Interviewer: The target is a Cupin 2 conserved barrel domain protein from Dethiosulfovibrio: MKDLFVDYSGVRPRLDNGDMVQKVLARGGKLMLAETAFPKKGAVLPDHSHDHEQVTYMVKGRLLFSVEGVRREIGPGDSVYIPANAVHGARVLEDGTVAVDAFTPQREDFLE

The binder is a nanobody, numbered sequentially rather than by an antibody scheme: EVQLVESGGGLVQAGGSLRLSCVASGILSRHRILAWYRQPPGNERDWVATISRKTATYADSVKGRFTVSRDNAKNTLYLQMNSLEPEDTATYYCWDLSHNIWGQGTLVTVSS

Folding the sequences together gives this model.
């Protein structure tokens, strides 16, 4: 059984490639929370889509975020909804940018 | 770790068809989110199509002409390209979004 409470200090990245550090946080049932950190300005998350609905919340820093061709800068406290199969991507505008994503259903690919 | 190798590119006349393959060196789980991109000469990489476990999505410029598919038993992603136009000339790349792995590309040249 998965723990209901996740101690951040014990979470290891599922992906860490120099441009992006991604961690799976709390999850269960139909829900998953994940954190993505971008150490360096200029990194690009290329346009893509997936079946999962997503909400992104900005913790710190700044992204130029695109959903279905609509582009907006988002910063701390801002959020964006990405419908199932909507094309989205981002460009990192500040060093040390951090966002949190909620997915439904869970991103099973993050668990492999 | 998985490596991706594209093949099937070449020279084709306008109106023609090509089928590209992207073969993975390891198992492609059905949960992996896979995509095709293309880079026209002297331009940026453009998104072409994404396939998730349930749904394929396409850039407007290729809808109705291109079809993405996957054969999980062969660890292969395909791109069927019909009704090719000179504007489709590019190096085509496959991408495993889930693990941020790119292939090295295959060149498609469409002559008038």
């Amino acid at each position: 059984m998965k723990d209901l409470f996740v101690d951040y200090s014990g979470v290891r990245p599922r992906l860490d490639n120099g441009d992006m550090v991604q961690k799976v946080l709390a999850r269960g049932g139909k829900l998953m929370l994940a954190e993505t950190a971008f150490p360096k300005k200029g990194a690009v998350l290329p346009d893509h889509s997936h079946d999962h609905e997503q909400v992104t919340y900005m913790v710190k820093g700044r992204l130029l975020f695109s959903v279905e061709g609509v582009r907006r800068e988002i910063g701390p406290g801002d959020s964006v909804y990405i419908p199932a199969n909507a094309v989205h991507g981002a460009r990192v505008l500040e060093d040390g940018t951090v966002a949190v994503d909620a997915f439904t259903p869970q991103r099973e690919d993050f668990l492999e | 770790e998985v490596q991706l190798v594209e093949s099937g590119g070449g020279l084709v006349q306008a109106g023609g068809s090509l089928r590209l393959s992207c073969v993975a060196s390891g198992i492609l789980s059905r949960h992996r989110i896979l995509a095709w991109y293309r880079q026209p000469p002297g331009n940026e990489r453009d998104w072409v199509a994404t396939i998730s476990r349930k749904t394929a999505t396409y850039a407007d410029s290729v809808k109705g002409r291109f079809t993405v598919s996957r054969d999980n038993a062969k660890n292969t992603l395909y791109l069927q390209m019909n009704s090719l136009e000179p504007e489709d000339t590019a190096t085509y790349y496959c991408w495993d979004l889930s693990h941020n792995i790119w292939g090295q590309g295959t060149l498609v040249t469409v002559s008038s």

How does it sit?

Designer: Its CDR1 lies against target H50, E108, D109 and E112, while CDR2 hydrogen-bonds to S49 and D51. CDR3 reaches target R14, P46, H48 and D109, and framework residues Y37 and W47 help cover P46, D47 and V87. Every structure and effect on binding here comes from a computer prediction, not a measurement. Each candidate is compared with the reference, the best design so far.

Interviewer: Take T55Q/S98E/N100L. Binder T55 hydrogen-bonds to target D51, S98 to D109 and R14, and N100 grazes N17. What happens?

Designer: The modelled interface deteriorates sharply, leaving no reliable placement for the binder. Glutamate might be repelled by target D109, but the three edits cannot be separated.

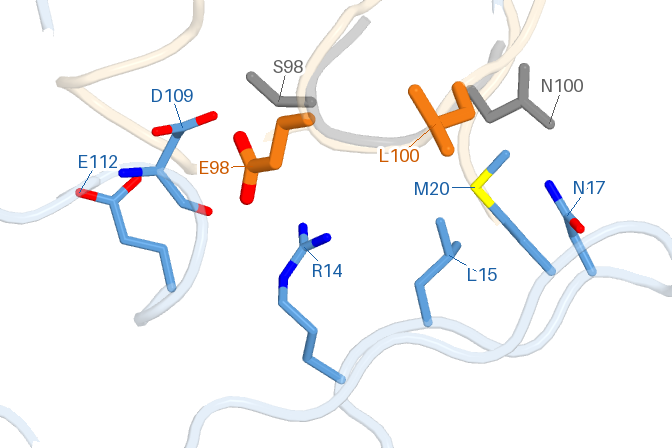
S98E/N100L near target R14, N17 and D109, with old side chains gray, new ones orange and target residues blue. Throughout, dashed lines are the polar contacts of just the one model drawn; only those that persist from model to model count as bonds in the text.

Interviewer: And S29L/R53K/T57S? Binder S29 hydrogen-bonds to target E112, R53 forms a salt bridge with E108, and T57 bonds to S49 while touching N85.

Designer: This is predicted to destabilize the complex greatly. Binder L29 has no lasting contact, K53 only brushes target D51 and E108, and S57 keeps S49 but loses N85. These losses probably add up.

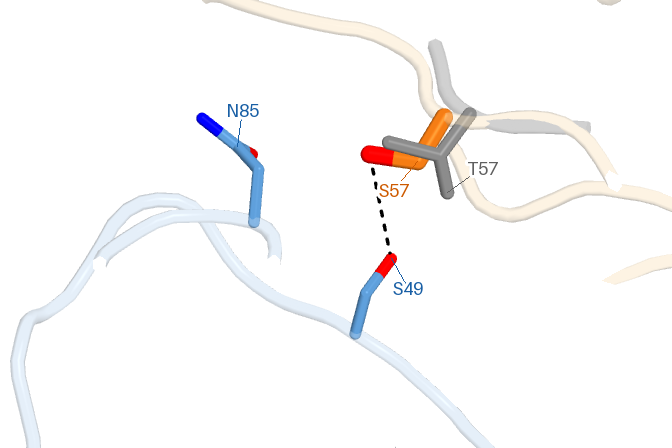
T57S beside target S49 and N85.

Interviewer: In R32K/I33Y/R53T, binder R32 skims target D109 and E112, I33 rests against H50, and R53 pairs with E108. How does it fare?

Designer: It is computed to be highly unfavorable, and the binder's position becomes uncertain. Crowding by tyrosine or loss of the salt bridge could contribute.

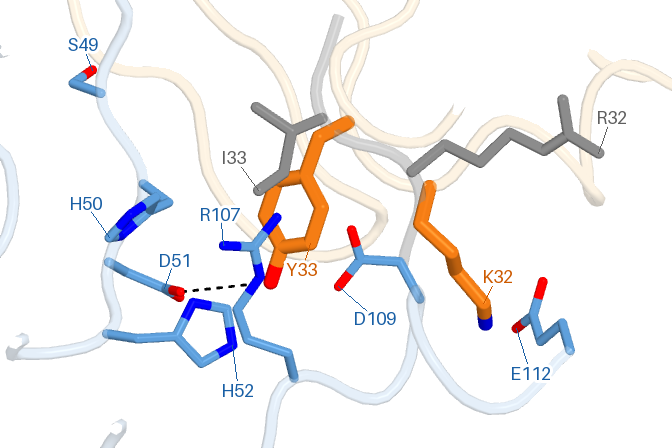
I33Y/R32K near target H50, D109 and E112.

Interviewer: What about R32H alone, replacing that light contact with target D109 and E112?

Designer: The modelled interface deteriorates. Binder H32 gains a hydrogen bond to target E112, while K54 loses its packing against D51. The contacts don't clearly explain the result.

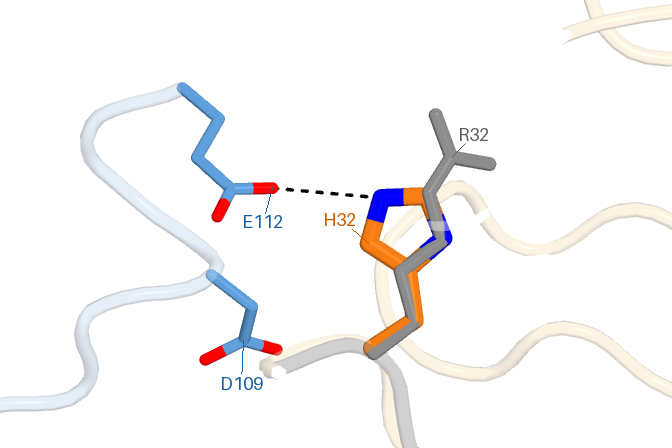
R32H beside target D109 and E112.

Interviewer: Consider R32K/T50D/S98R. Besides R32, it changes binder T50, which touches target S49, and S98, the partner of R14 and D109.

Designer: The edits are predicted to destabilize the complex severely, and no dependable pose emerges. Aspartate adds negative charge near an acidic loop and arginine may be too large at 98, though neither is isolated.

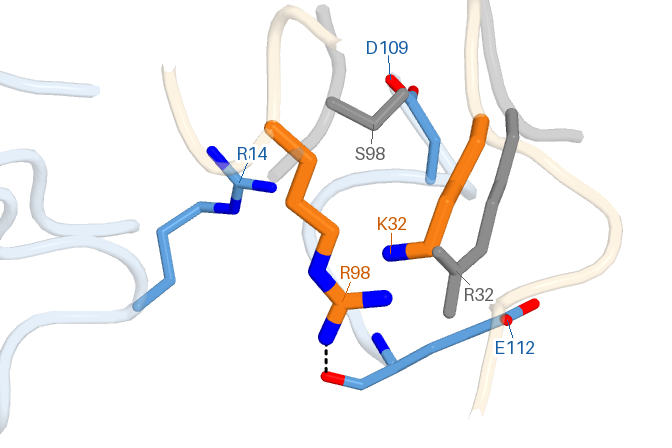
S98R/R32K near target R14, D109 and E112.

Interviewer: And R32H/R53G/T55S, where the old residues brush target D109 and E112, bridge to E108, and bond to D51, respectively?

Designer: That is computed to be unfavorable. The binder adopts another pose, with H32 and G53 making no persistent contact and S55 just reaching target S49. Losing the arginine side chains may loosen its hold on the acidic surface.

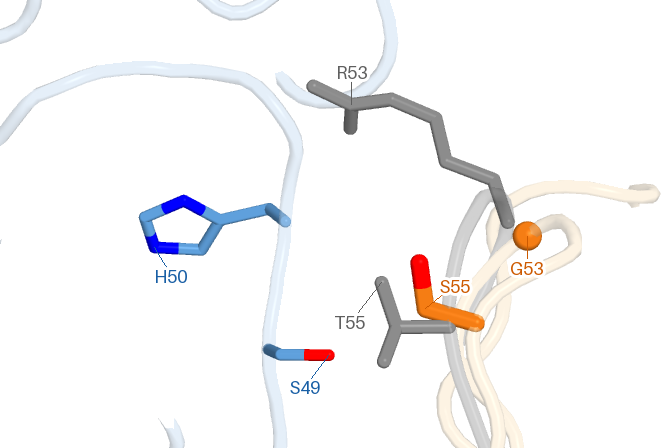
T55S/R53G near target S49 and H50, with the old binder laid onto the new pose.

Interviewer: Binder I33 leans on target H50. What does I33T do?

Designer: It is predicted to destabilize the complex. Threonine makes only glancing contact with target S49 and H50, so it probably offers too little nonpolar surface.

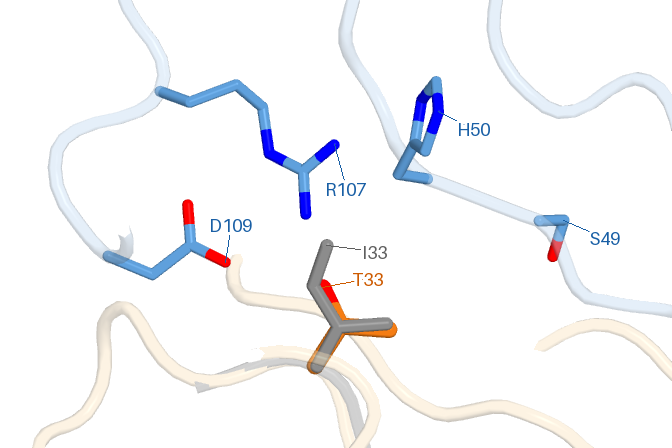
I33T beside target S49 and H50.

Interviewer: Binder K54 touches target D51 and hydrogen-bonds to it through its backbone. How about K54H?

Designer: The modelled interface is essentially unchanged, so K54 stays. Histidine loses the packing but keeps the backbone bond, which suggests the side chain matters little.

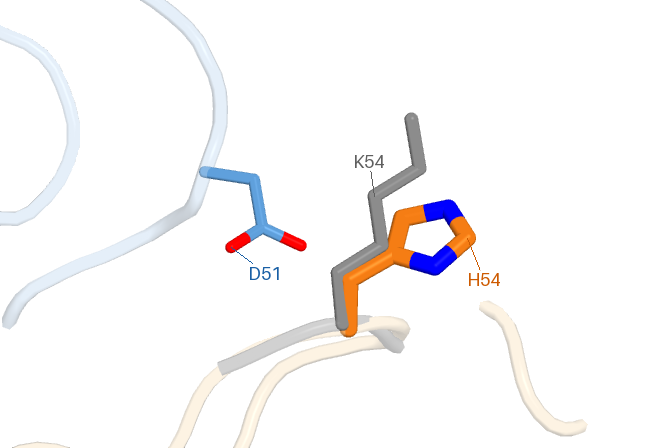
K54H beside target D51.

Interviewer: What of L97Y, where binder leucine sits against target H48?

Designer: This edit is computed to be strongly unfavorable, with no trustworthy docking. Tyrosine's long, rigid side chain probably does not fit the space by target H48 and R107.

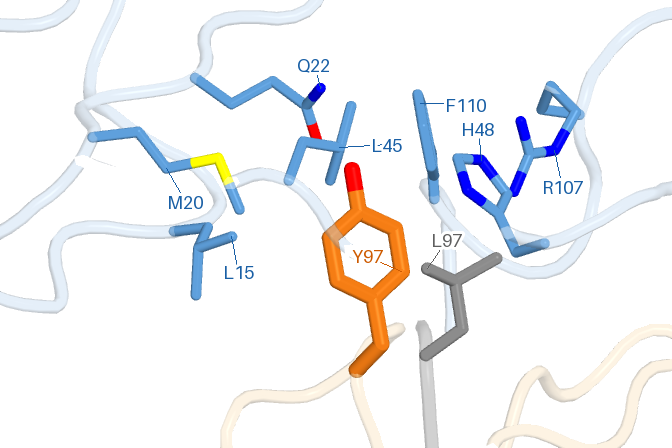
L97Y among target L45, H48 and R107.

Interviewer: Binder N100 hardly reaches target N17. What comes of N100F?

Designer: The modelled interface improves, and this candidate becomes the reference. The ring nestles against target L15, M20 and L45. Burying that hydrophobic patch likely outweighs the packing lost between binder K54 and target D51.

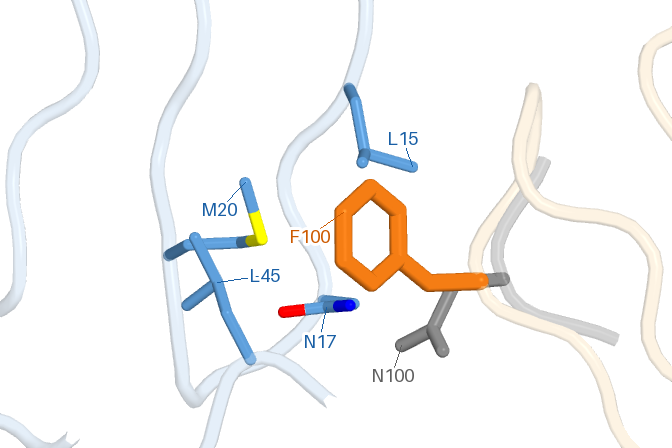
N100F with target L15, N17, M20 and L45.

Interviewer: And T55S alone? The binder's threonine bonds to target D51 and touches N85.

Designer: It is computed to be about neutral and is not kept. Serine hydrogen-bonds to both, and binder S52 gains packing against target D51. The hydroxyl seems to matter more than the methyl group.

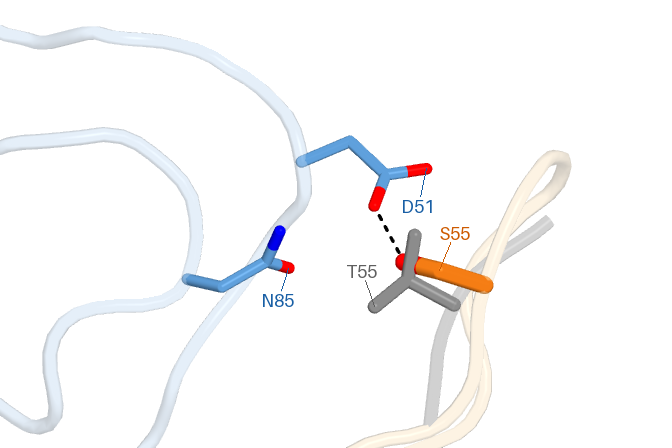
T55S with target D51 and N85.

Interviewer: Take T50V/S52V/L97H. In the reference, binder T50 hydrogen-bonds to target S49, S52 bonds to D51, and L97 contacts H48.

Designer: Together they are predicted to destabilize the complex. Binder H97 keeps target H48 and bonds to R107, and R53 gains a salt bridge with D51. But the valines can only pack, and binder T55 and T57 also lose their bonds to D51 and S49. Unravelling that polar network is the likely cost.

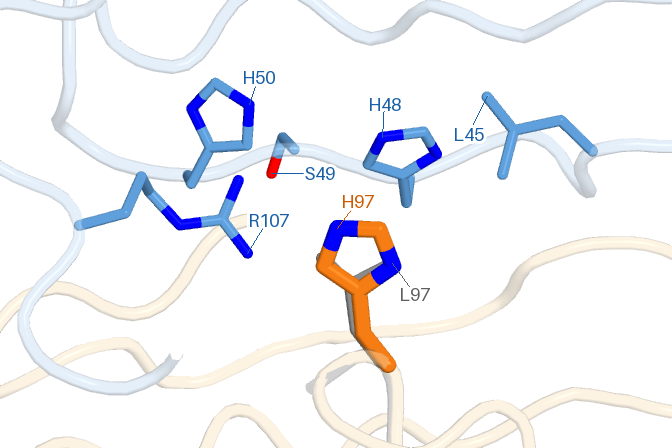
L97H near target H48, S49 and R107.

Interviewer: What about S52R/T57P/S98D? The old residues hydrogen-bond to target D51, to S49, and to R14 and D109, respectively.

Designer: The modelled interface deteriorates drastically, and the binder cannot be placed with confidence. Three small hydroxyl side chains vanish at once, and aspartate may repel target D109, but no single cause is established.

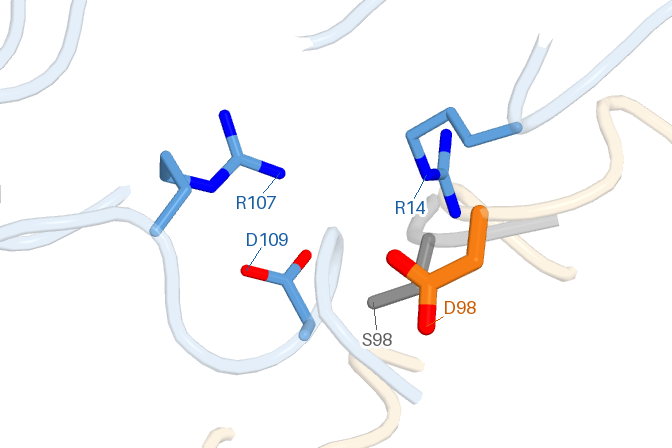
S98D near target R14, R107 and D109.

Interviewer: Binder H99 skirts target R14 and L15. Does H99Y change anything?

Designer: It is predicted to leave stability about the same, so H99 remains. Tyrosine merely brushes those residues and target E112, apparently burying little.

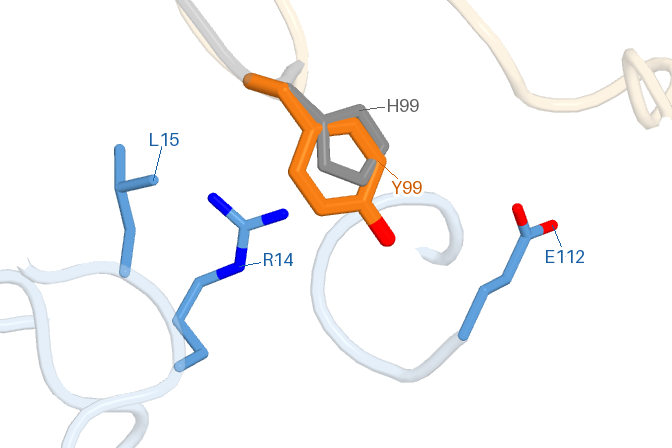
H99Y near target R14, L15 and E112.

Interviewer: And S98N? The binder's serine bonds to target D109 and, through its backbone, to R14.

Designer: The edit is computed to be unfavorable. Both bonds survive, but binder I33 shifts from target H50 to D109. The larger side chain may nudge the neighboring loops out of their preferred fit.

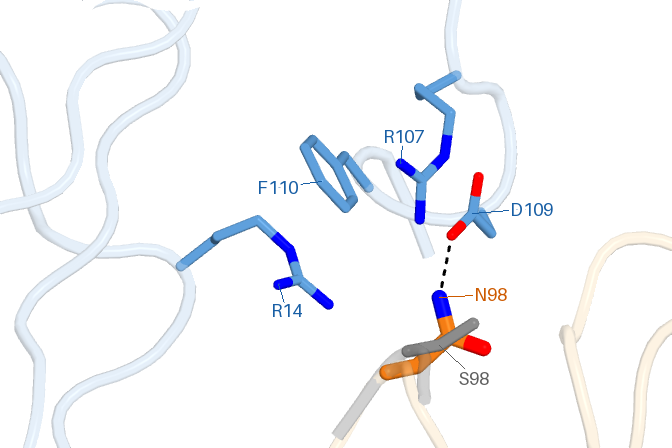
S98N with target R14, R107 and D109.

Interviewer: What does L97Q do to the binder's contact with target H48?

Designer: It is predicted to stabilize the complex, and joins N100F in the reference. Glutamine keeps target H48 and adds hydrogen bonds to R107 and the backbone of S49, although binder I33 loses H50. A slender, flexible amide seems to satisfy polar groups that leucine cannot, without tyrosine's bulk.

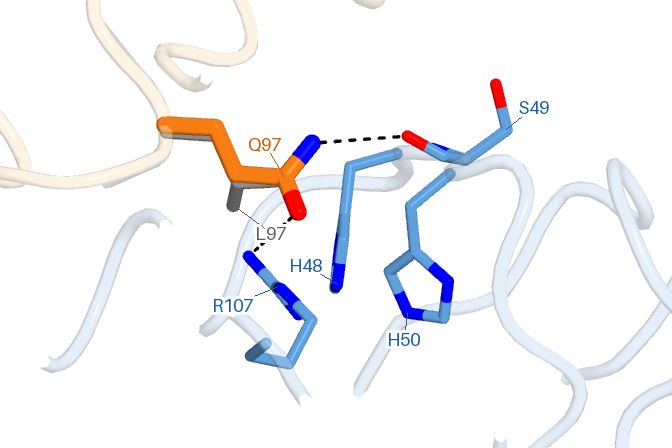
L97Q with target H48, S49 and R107.

Interviewer: Consider R32H/R53K/H99R. In this reference, binder R32 only grazes target D109 and E112, R53 grazes D51, and H99 grazes L15.

Designer: The modelled interface improves, and all three edits are kept. Binder H32 hydrogen-bonds to target E112, while K53 and R99 remain marginal. Binder I33 regains target H50, and F100 extends to P46. R53 has no salt bridge to lose here, which may make replacing it cheaper. Since R32H alone is unfavorable in the starting design, the gain may depend on its companions or the changed background, and no one edit earns the credit.

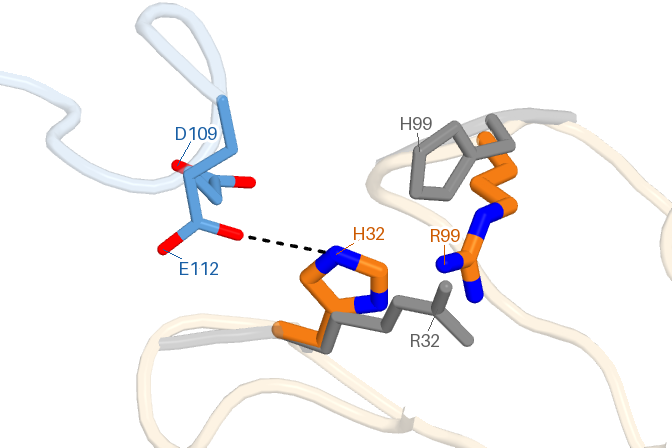
R32H/H99R near target D109 and E112.

Interviewer: Which design comes out best overall?

Designer: The one carrying R32H/R53K/L97Q/H99R/N100F. Its interface is confidently modelled and computed to be far more favorable than the start: EVQLVESGGGLVQAGGSLRLSCVASGILSRHHILAWYRQPPGNERDWVATISKKTATYADSVKGRFTVSRDNAKNTLYLQMNSLEPEDTATYYCWDQSRFIWGQGTLVTVSS

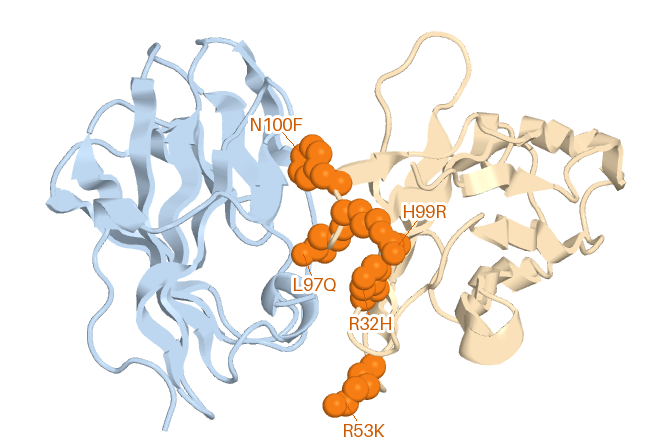
The whole final complex, with the target pale blue, the binder pale orange and side chains that differ from the start as orange spheres.

Interviewer: So what does this target want from a binder?

Designer: The predictions favor a large hydrophobic ring at binder position 100, covering target L15, M20, L45 and P46, and a flexible polar side chain at 97, reaching H48, S49 and R107. Those are the two gains traced to single edits. They also favor small serine at 98, beside target R14 and D109, and isoleucine at 33, against H50.

Around these, the best model keeps hydroxyls at binder 50, 55 and 57 for target S49 and D51. Binder S29, H31 and H32 meet the acidic stretch around target E112, while Y37, W47, W95 and W102 supply aromatic packing at P46, H48 and V87. Binder positions 54 and 99 look tolerant, on limited evidence.

The predictions argue against tyrosine at 97, threonine at 33 and even a modest enlargement at 98. Charged residues at 98 and the removal of several CDR2 hydroxyls also look risky, though that evidence comes only from combined edits.